# An antibody Fv against a DUF6894 family protein

The target is a DUF6894 family protein from an unclassified Methylobacterium. Nothing here was measured: structures and binding outcomes alike are computational predictions.

Target sequence: MSERFYFDLTNGLSTISDEVGVSAIDLDDAIRQAGEALAEMREDNELANDADQWMMIIRNASGKTVRVLPVIPRDPAAAMAS

Starting Fv: VH: EVKLLESGPGLVQPSQTLSLTCTVSGFSLTDYGVSWVRQPPGKGLEWIAAIYLVGVEYYNSALKSRLSINRDTSKSQVFLKMNSLQTEDTAIYFCTRVEFELNKVYWGPGTMVTVSS VL: DIQMTQSPPSLSASLGDKVTITCQASQDIDDNLAWYQQKPGKAPRQLIRYASILSLGTPSRFSGSGSGRDFSFSISNVASEDIASYYCLQDDLKLTFGAGTKLEIK

The two are predicted to dock like this:
Amino acid sequence: MSERFYFDLTNGLSTISDEVGVSAIDLDDAIRQAGEALAEMREDNELANDADQWMMIIRNASGKTVRVLPVIPRDPAAAMAS
Amino acid sequence: EVKLLESGPGLVQPSQTLSLTCTVSGFSLTDYGVSWVRQPPGKGLEWIAAIYLVGVEYYNSALKSRLSINRDTSKSQVFLKMNSLQTEDTAIYFCTRVEFELNKVYWGPGTMVTVSS
Amino acid sequence: DIQMTQSPPSLSASLGDKVTITCQASQDIDDNLAWYQQKPGKAPRQLIRYASILSLGTPSRFSGSGSGRDFSFSISNVASEDIASYYCLQDDLKLTFGAGTKLEIK
Repeated sequence: MSERFYFDLTNGLSTISDEVGVSAIDLDDAIRQAGEALAEMREDNELANDADQWMMIIRNASGKTVRVLPVIPRDPAAAMAS
Repeated sequence: EVKLLESGPGLVQPSQTLSLTCTVSGFSLTDYGVSWVRQPPGKGLEWIAAIYLVGVEYYNSALKSRLSINRDTSKSQVFLKMNSLQTEDTAIYFCTRVEFELNKVYWGPGTMVTVSS
Repeated sequence: DIQMTQSPPSLSASLGDKVTITCQASQDIDDNLAWYQQKPGKAPRQLIRYASILSLGTPSRFSGSGSGRDFSFSISNVASEDIASYYCLQDDLKLTFGAGTKLEIK
């Protein structure tokens, strides 16, 4: 049985609410889908210049925050370069 | 081991600005939010402010005009400033790590701030 | 901001009693409520999360119930180590505490 999760974006001043959501098996699956959505936004150049000031709020079907993620993830390539 | 430790001035005078530091260890501020909570002597707990990933800030609406929260992730420190102190701001100030899914909650031991002339 | 109305402000109980504390939220918060215990001179400790789920290390004599706006917290078989203040907390990105309930053993 899948569960619905919602992916809001915020910088603390403005919030873009997700009214549609996604179906996911569990929270781990919702986090994976969120990461894919953010990756697509980066590949399509849909991120604003201030994207590093934004985070994604993952809410469950009850509206409760279950995870926050940075819109710009920490760069694993920088960790490897060191 | 996750630890949080508050530090502050102890005694301050009315109208001055309070500056508090929460020093954390065992986790990164890039991964977790931190809240400040205060407790006046003999009274209940009052949430003050929080700072989350990428620096997103939230404030108690009643106090917001006097508050500023920020952080230095490289030093593992969160800072709280409160302007225009009054005697009613006398309290123990705690910092705590924000938890969404874990059933374990981490608090510092608190630091006492006395506002007195 | 959400308001949390907690009652009673204080309780006096005998060892072995069952006590109940309530919280009412100013708006529907579903099950997004925790219960905290604070002993004198110490930082608060979470006992219950999601209104009814015992946090790690919470004895089974503690329980919570409710959803929406009305919540209850109970201690069965009150023991001397339960002398503390108890707070409900709506915990999301912003936090709201109830005013607290001081439990004393007579």

Numbering runs sequentially along each chain, without an antibody scheme. Binder residues are marked heavy or light, and unmarked residues belong to the target.

The Fv sits across the target's strands. In CDR-H2, heavy Y52 and heavy V56 meet M55, while heavy L53 lies against V68 and L69. From CDR-H3, heavy F100 covers T65, V66 and V68. CDR-H1 reaches R74, and the light chain meets I57 and the loop from S62 to T65.

Each round modifies the parent, meaning the best design so far, and is judged against it.

## Round 1

Heavy V54T + heavy Y58F + light D92N: probably a worse binder, by prediction. In CDR-H2, the more polar heavy T54 trades Q53 and W54 for M55, and heavy F58 settles against G12 and M55. Light N92 in CDR-L3 still hydrogen-bonds to T65. Neighboring contacts shift too, so no single replacement can be blamed, and none is kept.

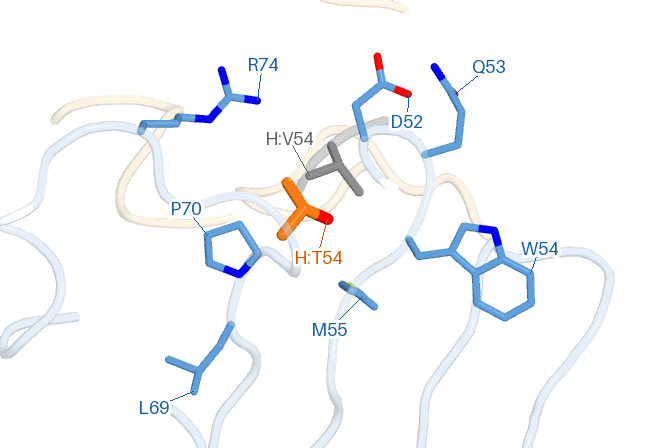
Heavy V54T near Q53, W54, M55 and P70, with the old side chain gray, the new one orange and target residues blue. Throughout, dashed lines are the polar contacts of just the one model drawn; the discussion ignores those that don't recur across predictions.

## Round 2

The predicted effect of light L93Y on binding is strongly detrimental. The CDR-L3 leucine rests against I57, whereas the variant cannot be placed reliably on the target. Tyrosine may be too bulky here.

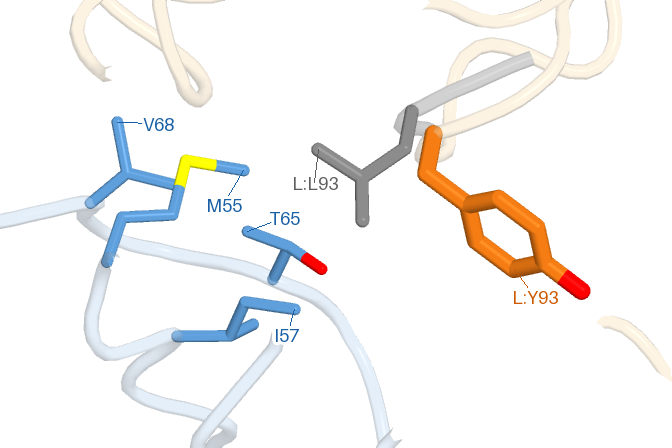
Light L93Y near I57 and T65, overlaid on the parent's pose.

## Round 3

Here's my read on heavy T30N + heavy V56N + light N32S: probably a large loss in predicted affinity. In the parent, heavy T30 hydrogen-bonds to R74, heavy V56 touches N11 and M55, and light N32 touches K64. No dependable pose emerges to show which replacement matters.

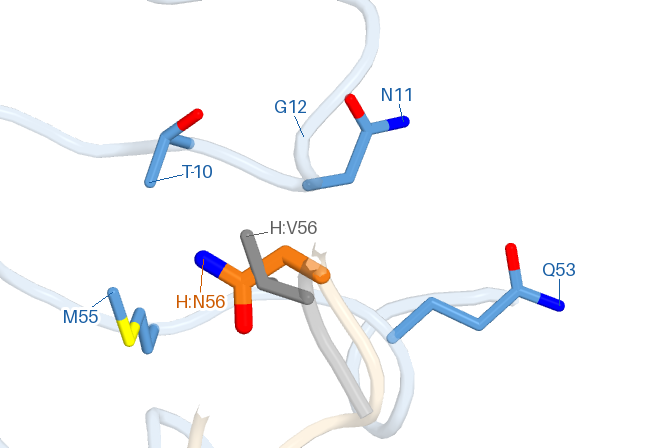
Heavy V56N near N11 and M55.

## Round 4

With light N32Q, predicted binding holds steady. The longer CDR-L1 amide stays against K64 and hydrogen-bonds to the G63 backbone. Hydrogen bonds from heavy T30 to R74 and light D30 to S62 disappear, perhaps offsetting that gain. The parent stays.

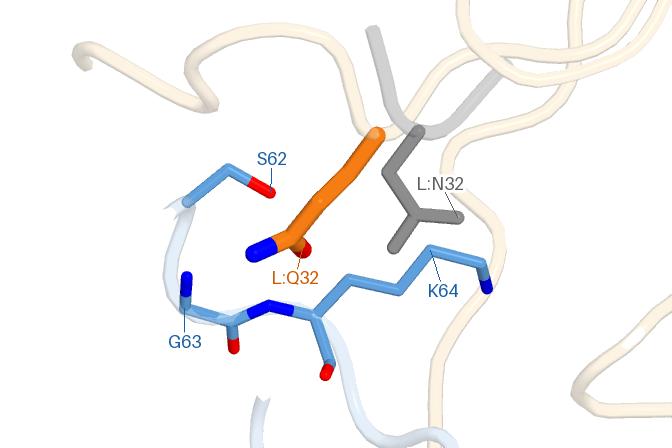
Light N32Q beside S62, G63 and K64.

## Round 5

Heavy F100Q: probably a much worse binder in the model. Phenylalanine covers T65, V66 and V68, but glutamine finds no lasting contact, and heavy E101 also leaves V66. A flexible, polar amide is likely a poor match for these valines.

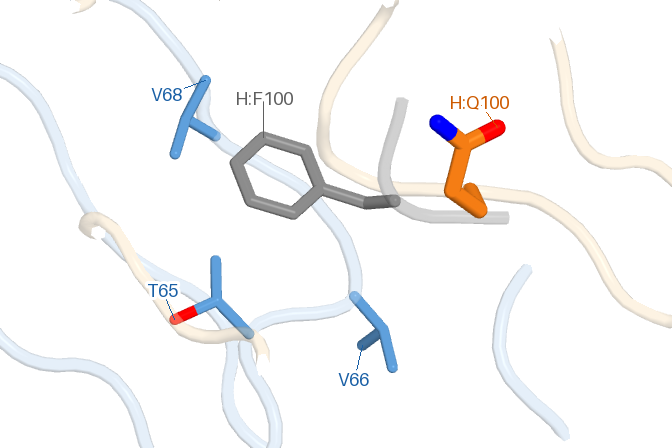
Heavy F100Q near T65, V66 and V68.

## Round 6

The computed effect of heavy V56Y on binding is severely detrimental. Valine fits against N11 and M55, while tyrosine leaves the binding pose uncertain. This suggests little room for a ring at this point in CDR-H2.

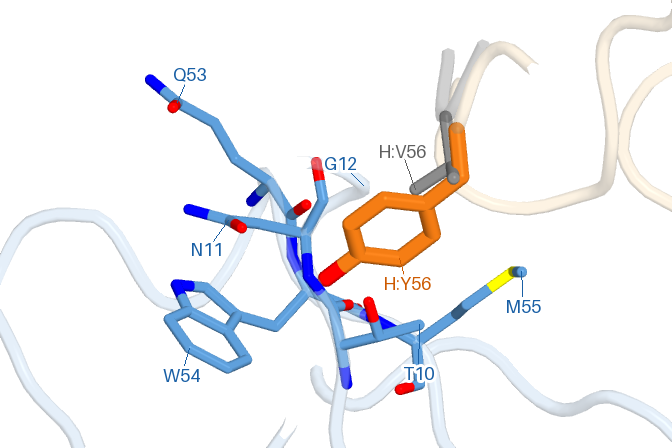
Heavy V56Y near N11 and M55, overlaid on the parent's pose.

## Round 7

My read on heavy D31S + heavy F100Y + light D92H: probably a steep drop in modelled affinity. The replacements remove a salt-bridge partner for R74, add a hydroxyl to the ring covering V66 and V68, and alter a hydrogen-bond partner of T65. Without a trustworthy pose, the cause stays open.

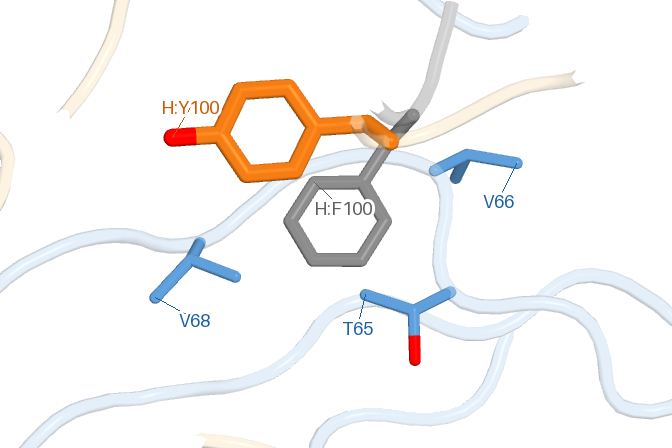
Heavy F100Y near T65, V66 and V68.

## Round 8

With heavy F100T, predicted binding weakens sharply. Threonine only grazes V66 and R67. It is presumably too short and polar to cover the strand as phenylalanine does.

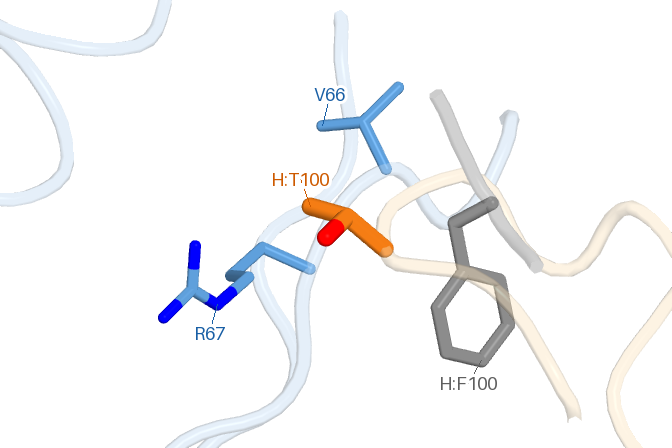
Heavy F100T near V66 and R67, with the parent overlaid on the variant's pose.

## Round 9

Heavy V54I: probably a worse binder, as computed. Isoleucine keeps valine's contacts with Q53, W54 and P70 and adds M55, so the contacts do not explain the loss. Touching more of the target need not mean fitting it better.

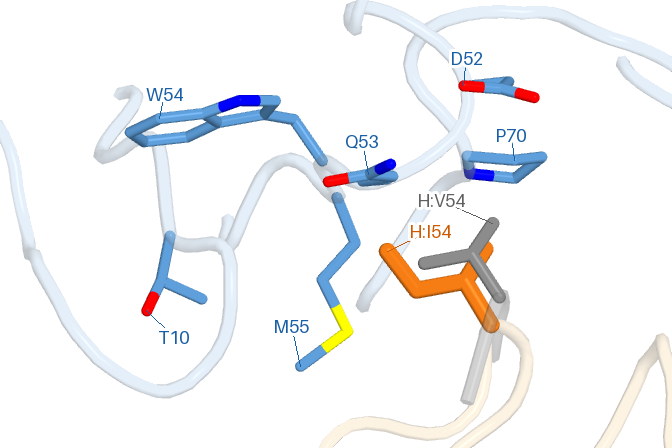
Heavy V54I among Q53, W54, M55 and P70.

## Round 10

The predicted effect of heavy L53I on binding is favorable. Isoleucine retains V68 and L69 and also reaches M55 and P70, although heavy V54 loses Q53. Leucine and isoleucine are the same size, so branching nearer the backbone probably suits this nonpolar patch. This design becomes the parent.

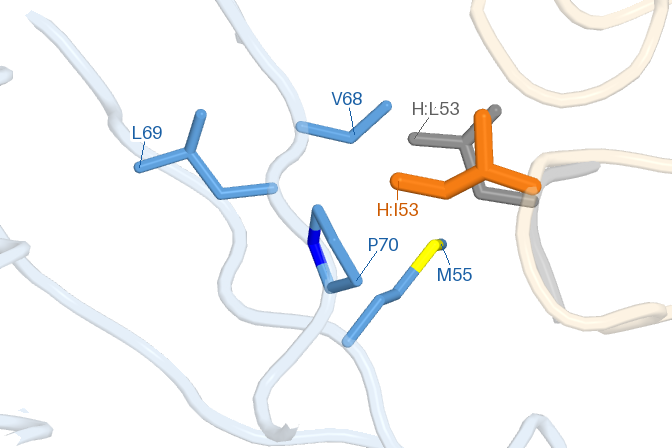
Heavy L53I among M55, V68, L69 and P70.

## Round 11

Here's my read on heavy Y52F + heavy Y58R + heavy E101Y: probably a major loss in computed affinity. In the parent, heavy Y52 meets M55, heavy Y58 meets G12 and heavy E101 brushes V66. The variant has no convincing placement, so the effects of a lost hydroxyl, altered bulk and a more positive charge cannot be separated.

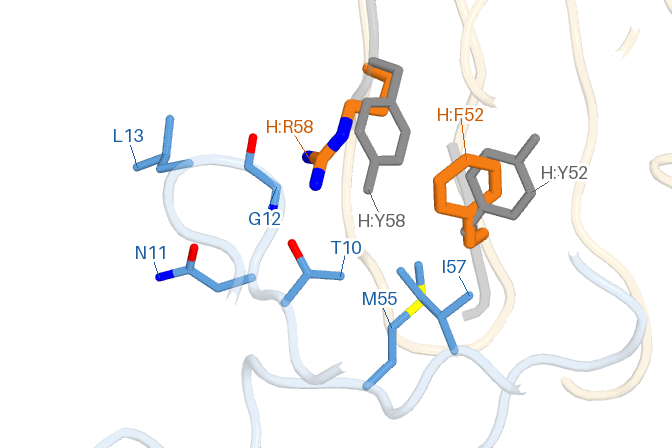
Heavy Y58R + heavy Y52F near G12 and M55, overlaid on the parent's pose.

## Round 12

With heavy T30D + heavy Y32F + heavy Y58F, predicted binding improves. Heavy D30 loses threonine's hydrogen bond but stays against R74, where its negative charge may help. Heavy position 32 has no persistent contact before or after. Heavy F58 keeps G12 and adds M55, a natural partner for a nonpolar ring.

All three pass into the new parent, though none can be credited alone. Recall that heavy Y58F is also part of the losing combination in round 1.

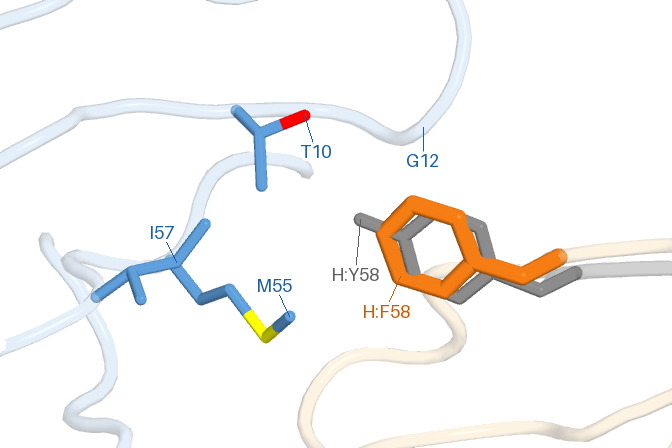
Heavy Y58F near G12, M55 and I57.

## Round 13

Heavy D30S + light D31A + light L93Y: probably a far worse binder, by prediction. The parent's residues respectively touch R74, skim S62 and rest on I57, while the variant's pose is unresolved. Round 2 suggests that light L93Y could account for this, but does not clear the other replacements.

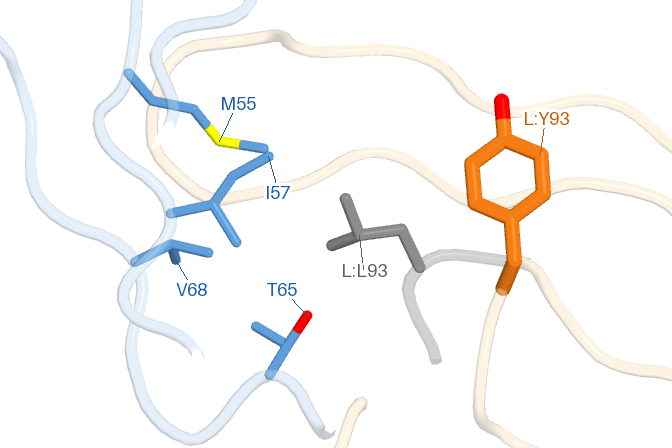
Light L93Y near I57 and T65, superimposed on the parent's pose.

## Round 14

The modelled effect of heavy F100N on binding is detrimental. Asparagine makes only glancing contact with T65 and V66 and loses V68. As with glutamine and threonine, a smaller polar group seems unable to stand in for the ring.

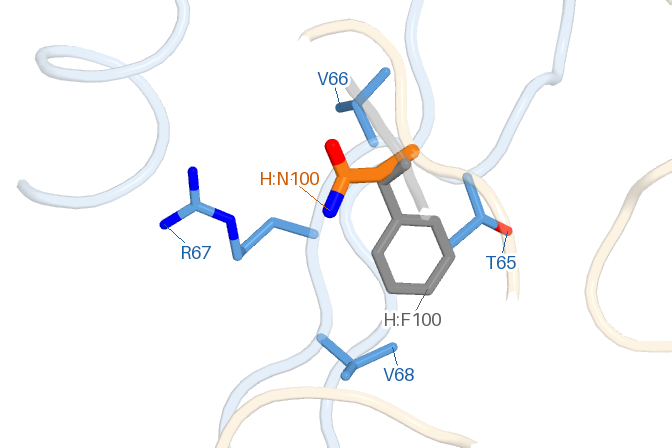
Heavy F100N near T65, V66 and V68.

## Round 15

My read on light D92K: probably a large fall in predicted affinity. Aspartate hydrogen-bonds to T65, whereas the lysine variant yields no reliable complex. Lysine is longer, oppositely charged and unable to accept a side-chain hydrogen bond, and any of these differences could matter.

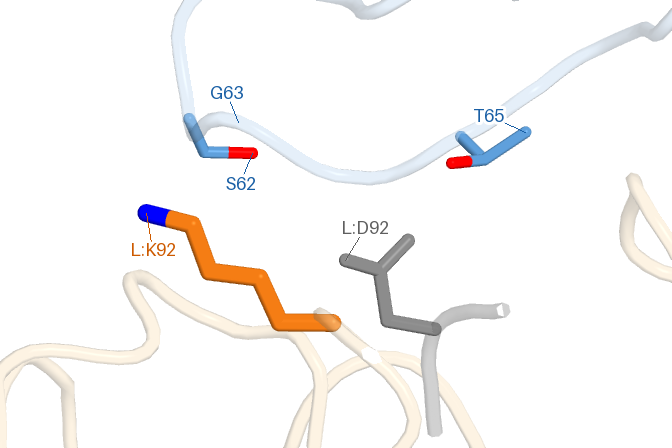
Light D92K near S62, G63 and T65, overlaid on the parent's pose.

## Round 16

With heavy Y52R, binding is expected to weaken. Tyrosine lies against M55, but arginine scarcely reaches it, and heavy F58 loses G12. Methionine often sits well against aromatic rings, which may explain the preference.

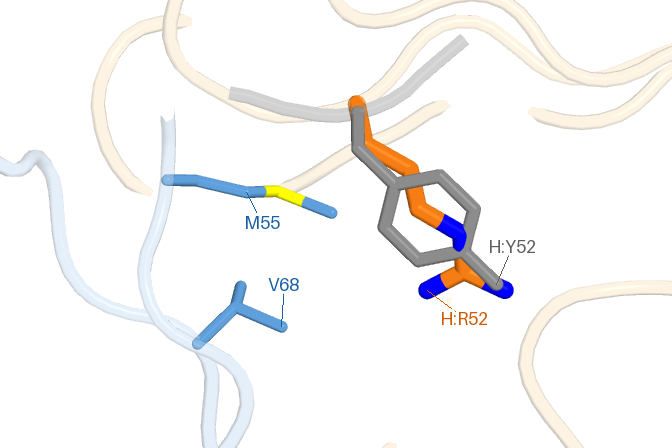
Heavy Y52R near M55 and V68.

## Round 17

Light D91A: probably a better binder in the model. The parent's CDR-L3 aspartate forms a salt bridge with K64, and alanine has no sustained target contact. Elsewhere, heavy F100 gains a backbone hydrogen bond to K64 while losing V68, heavy V54 gains W54, and heavy E101 reaches L27.

Salt bridges carry the cost of stripping water from charged groups, and removing this one may also let the loops settle more favorably. The replacement is carried forward.

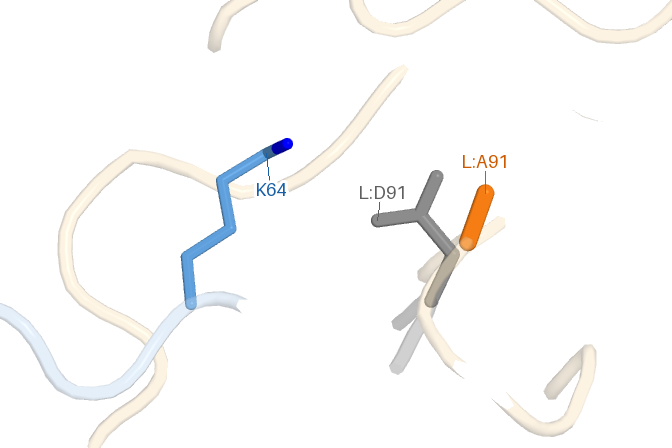
Light D91A near K64.

## Round 18

The predicted effect of heavy F58Y + light N32T + light L93N on binding is strongly detrimental. In the parent, heavy F58 meets M55, light N32 meets K64, and light L93 meets I57 and T65. Added polarity beside M55 and I57 may hurt, but the variant's placement is too uncertain to tell. The parent stays.

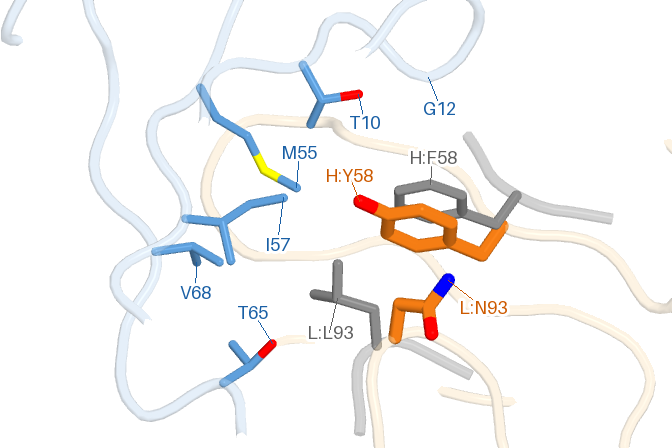
Heavy F58Y + light L93N near M55, I57 and T65, overlaid on the parent's pose.

## The final design

The best design carries heavy T30D + heavy Y32F + heavy L53I + heavy Y58F + light D91A. It is predicted to bind far better than the start, with a confidently modelled interface.

Final Fv: VH: EVKLLESGPGLVQPSQTLSLTCTVSGFSLDDFGVSWVRQPPGKGLEWIAAIYIVGVEFYNSALKSRLSINRDTSKSQVFLKMNSLQTEDTAIYFCTRVEFELNKVYWGPGTMVTVSS VL: DIQMTQSPPSLSASLGDKVTITCQASQDIDDNLAWYQQKPGKAPRQLIRYASILSLGTPSRFSGSGSGRDFSFSISNVASEDIASYYCLQADLKLTFGAGTKLEIK

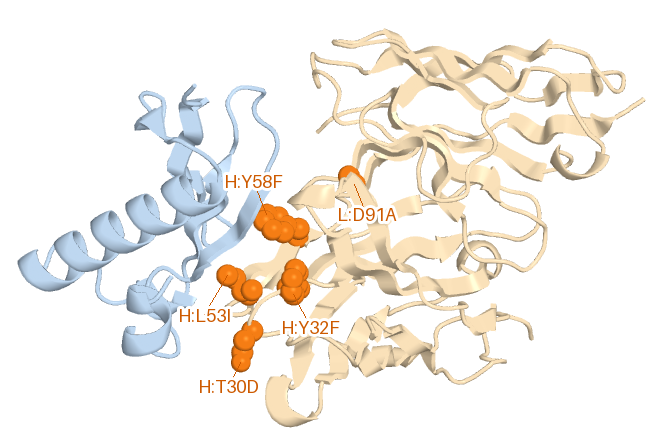
The final complex, with the target pale blue, the binder pale orange and side chains that differ from the start as orange spheres.

## What this target wants

The predictions favor a closely fitted, largely nonpolar CDR-H2 around M55 and the stretch from V68 to P70. That means rings at heavy Y52 and heavy F58, isoleucine at heavy 53, and compact valines at heavy 54 and 56. They also favor heavy F100 over T65 and V66, and light L93 against I57.

Around this core, the favored design uses polar partners selectively. Heavy D30 forms a salt bridge with R74, heavy E101 forms another with R67, and light D92 hydrogen-bonds to T65. Near K64, light 32 accepts asparagine or glutamine, while light 91 does better as alanine than as aspartate.

The predictions argue against smaller polar residues at heavy 100, extra bulk at heavy 54, heavy 56 or light 93, and long positive side chains at heavy 52 or light 92.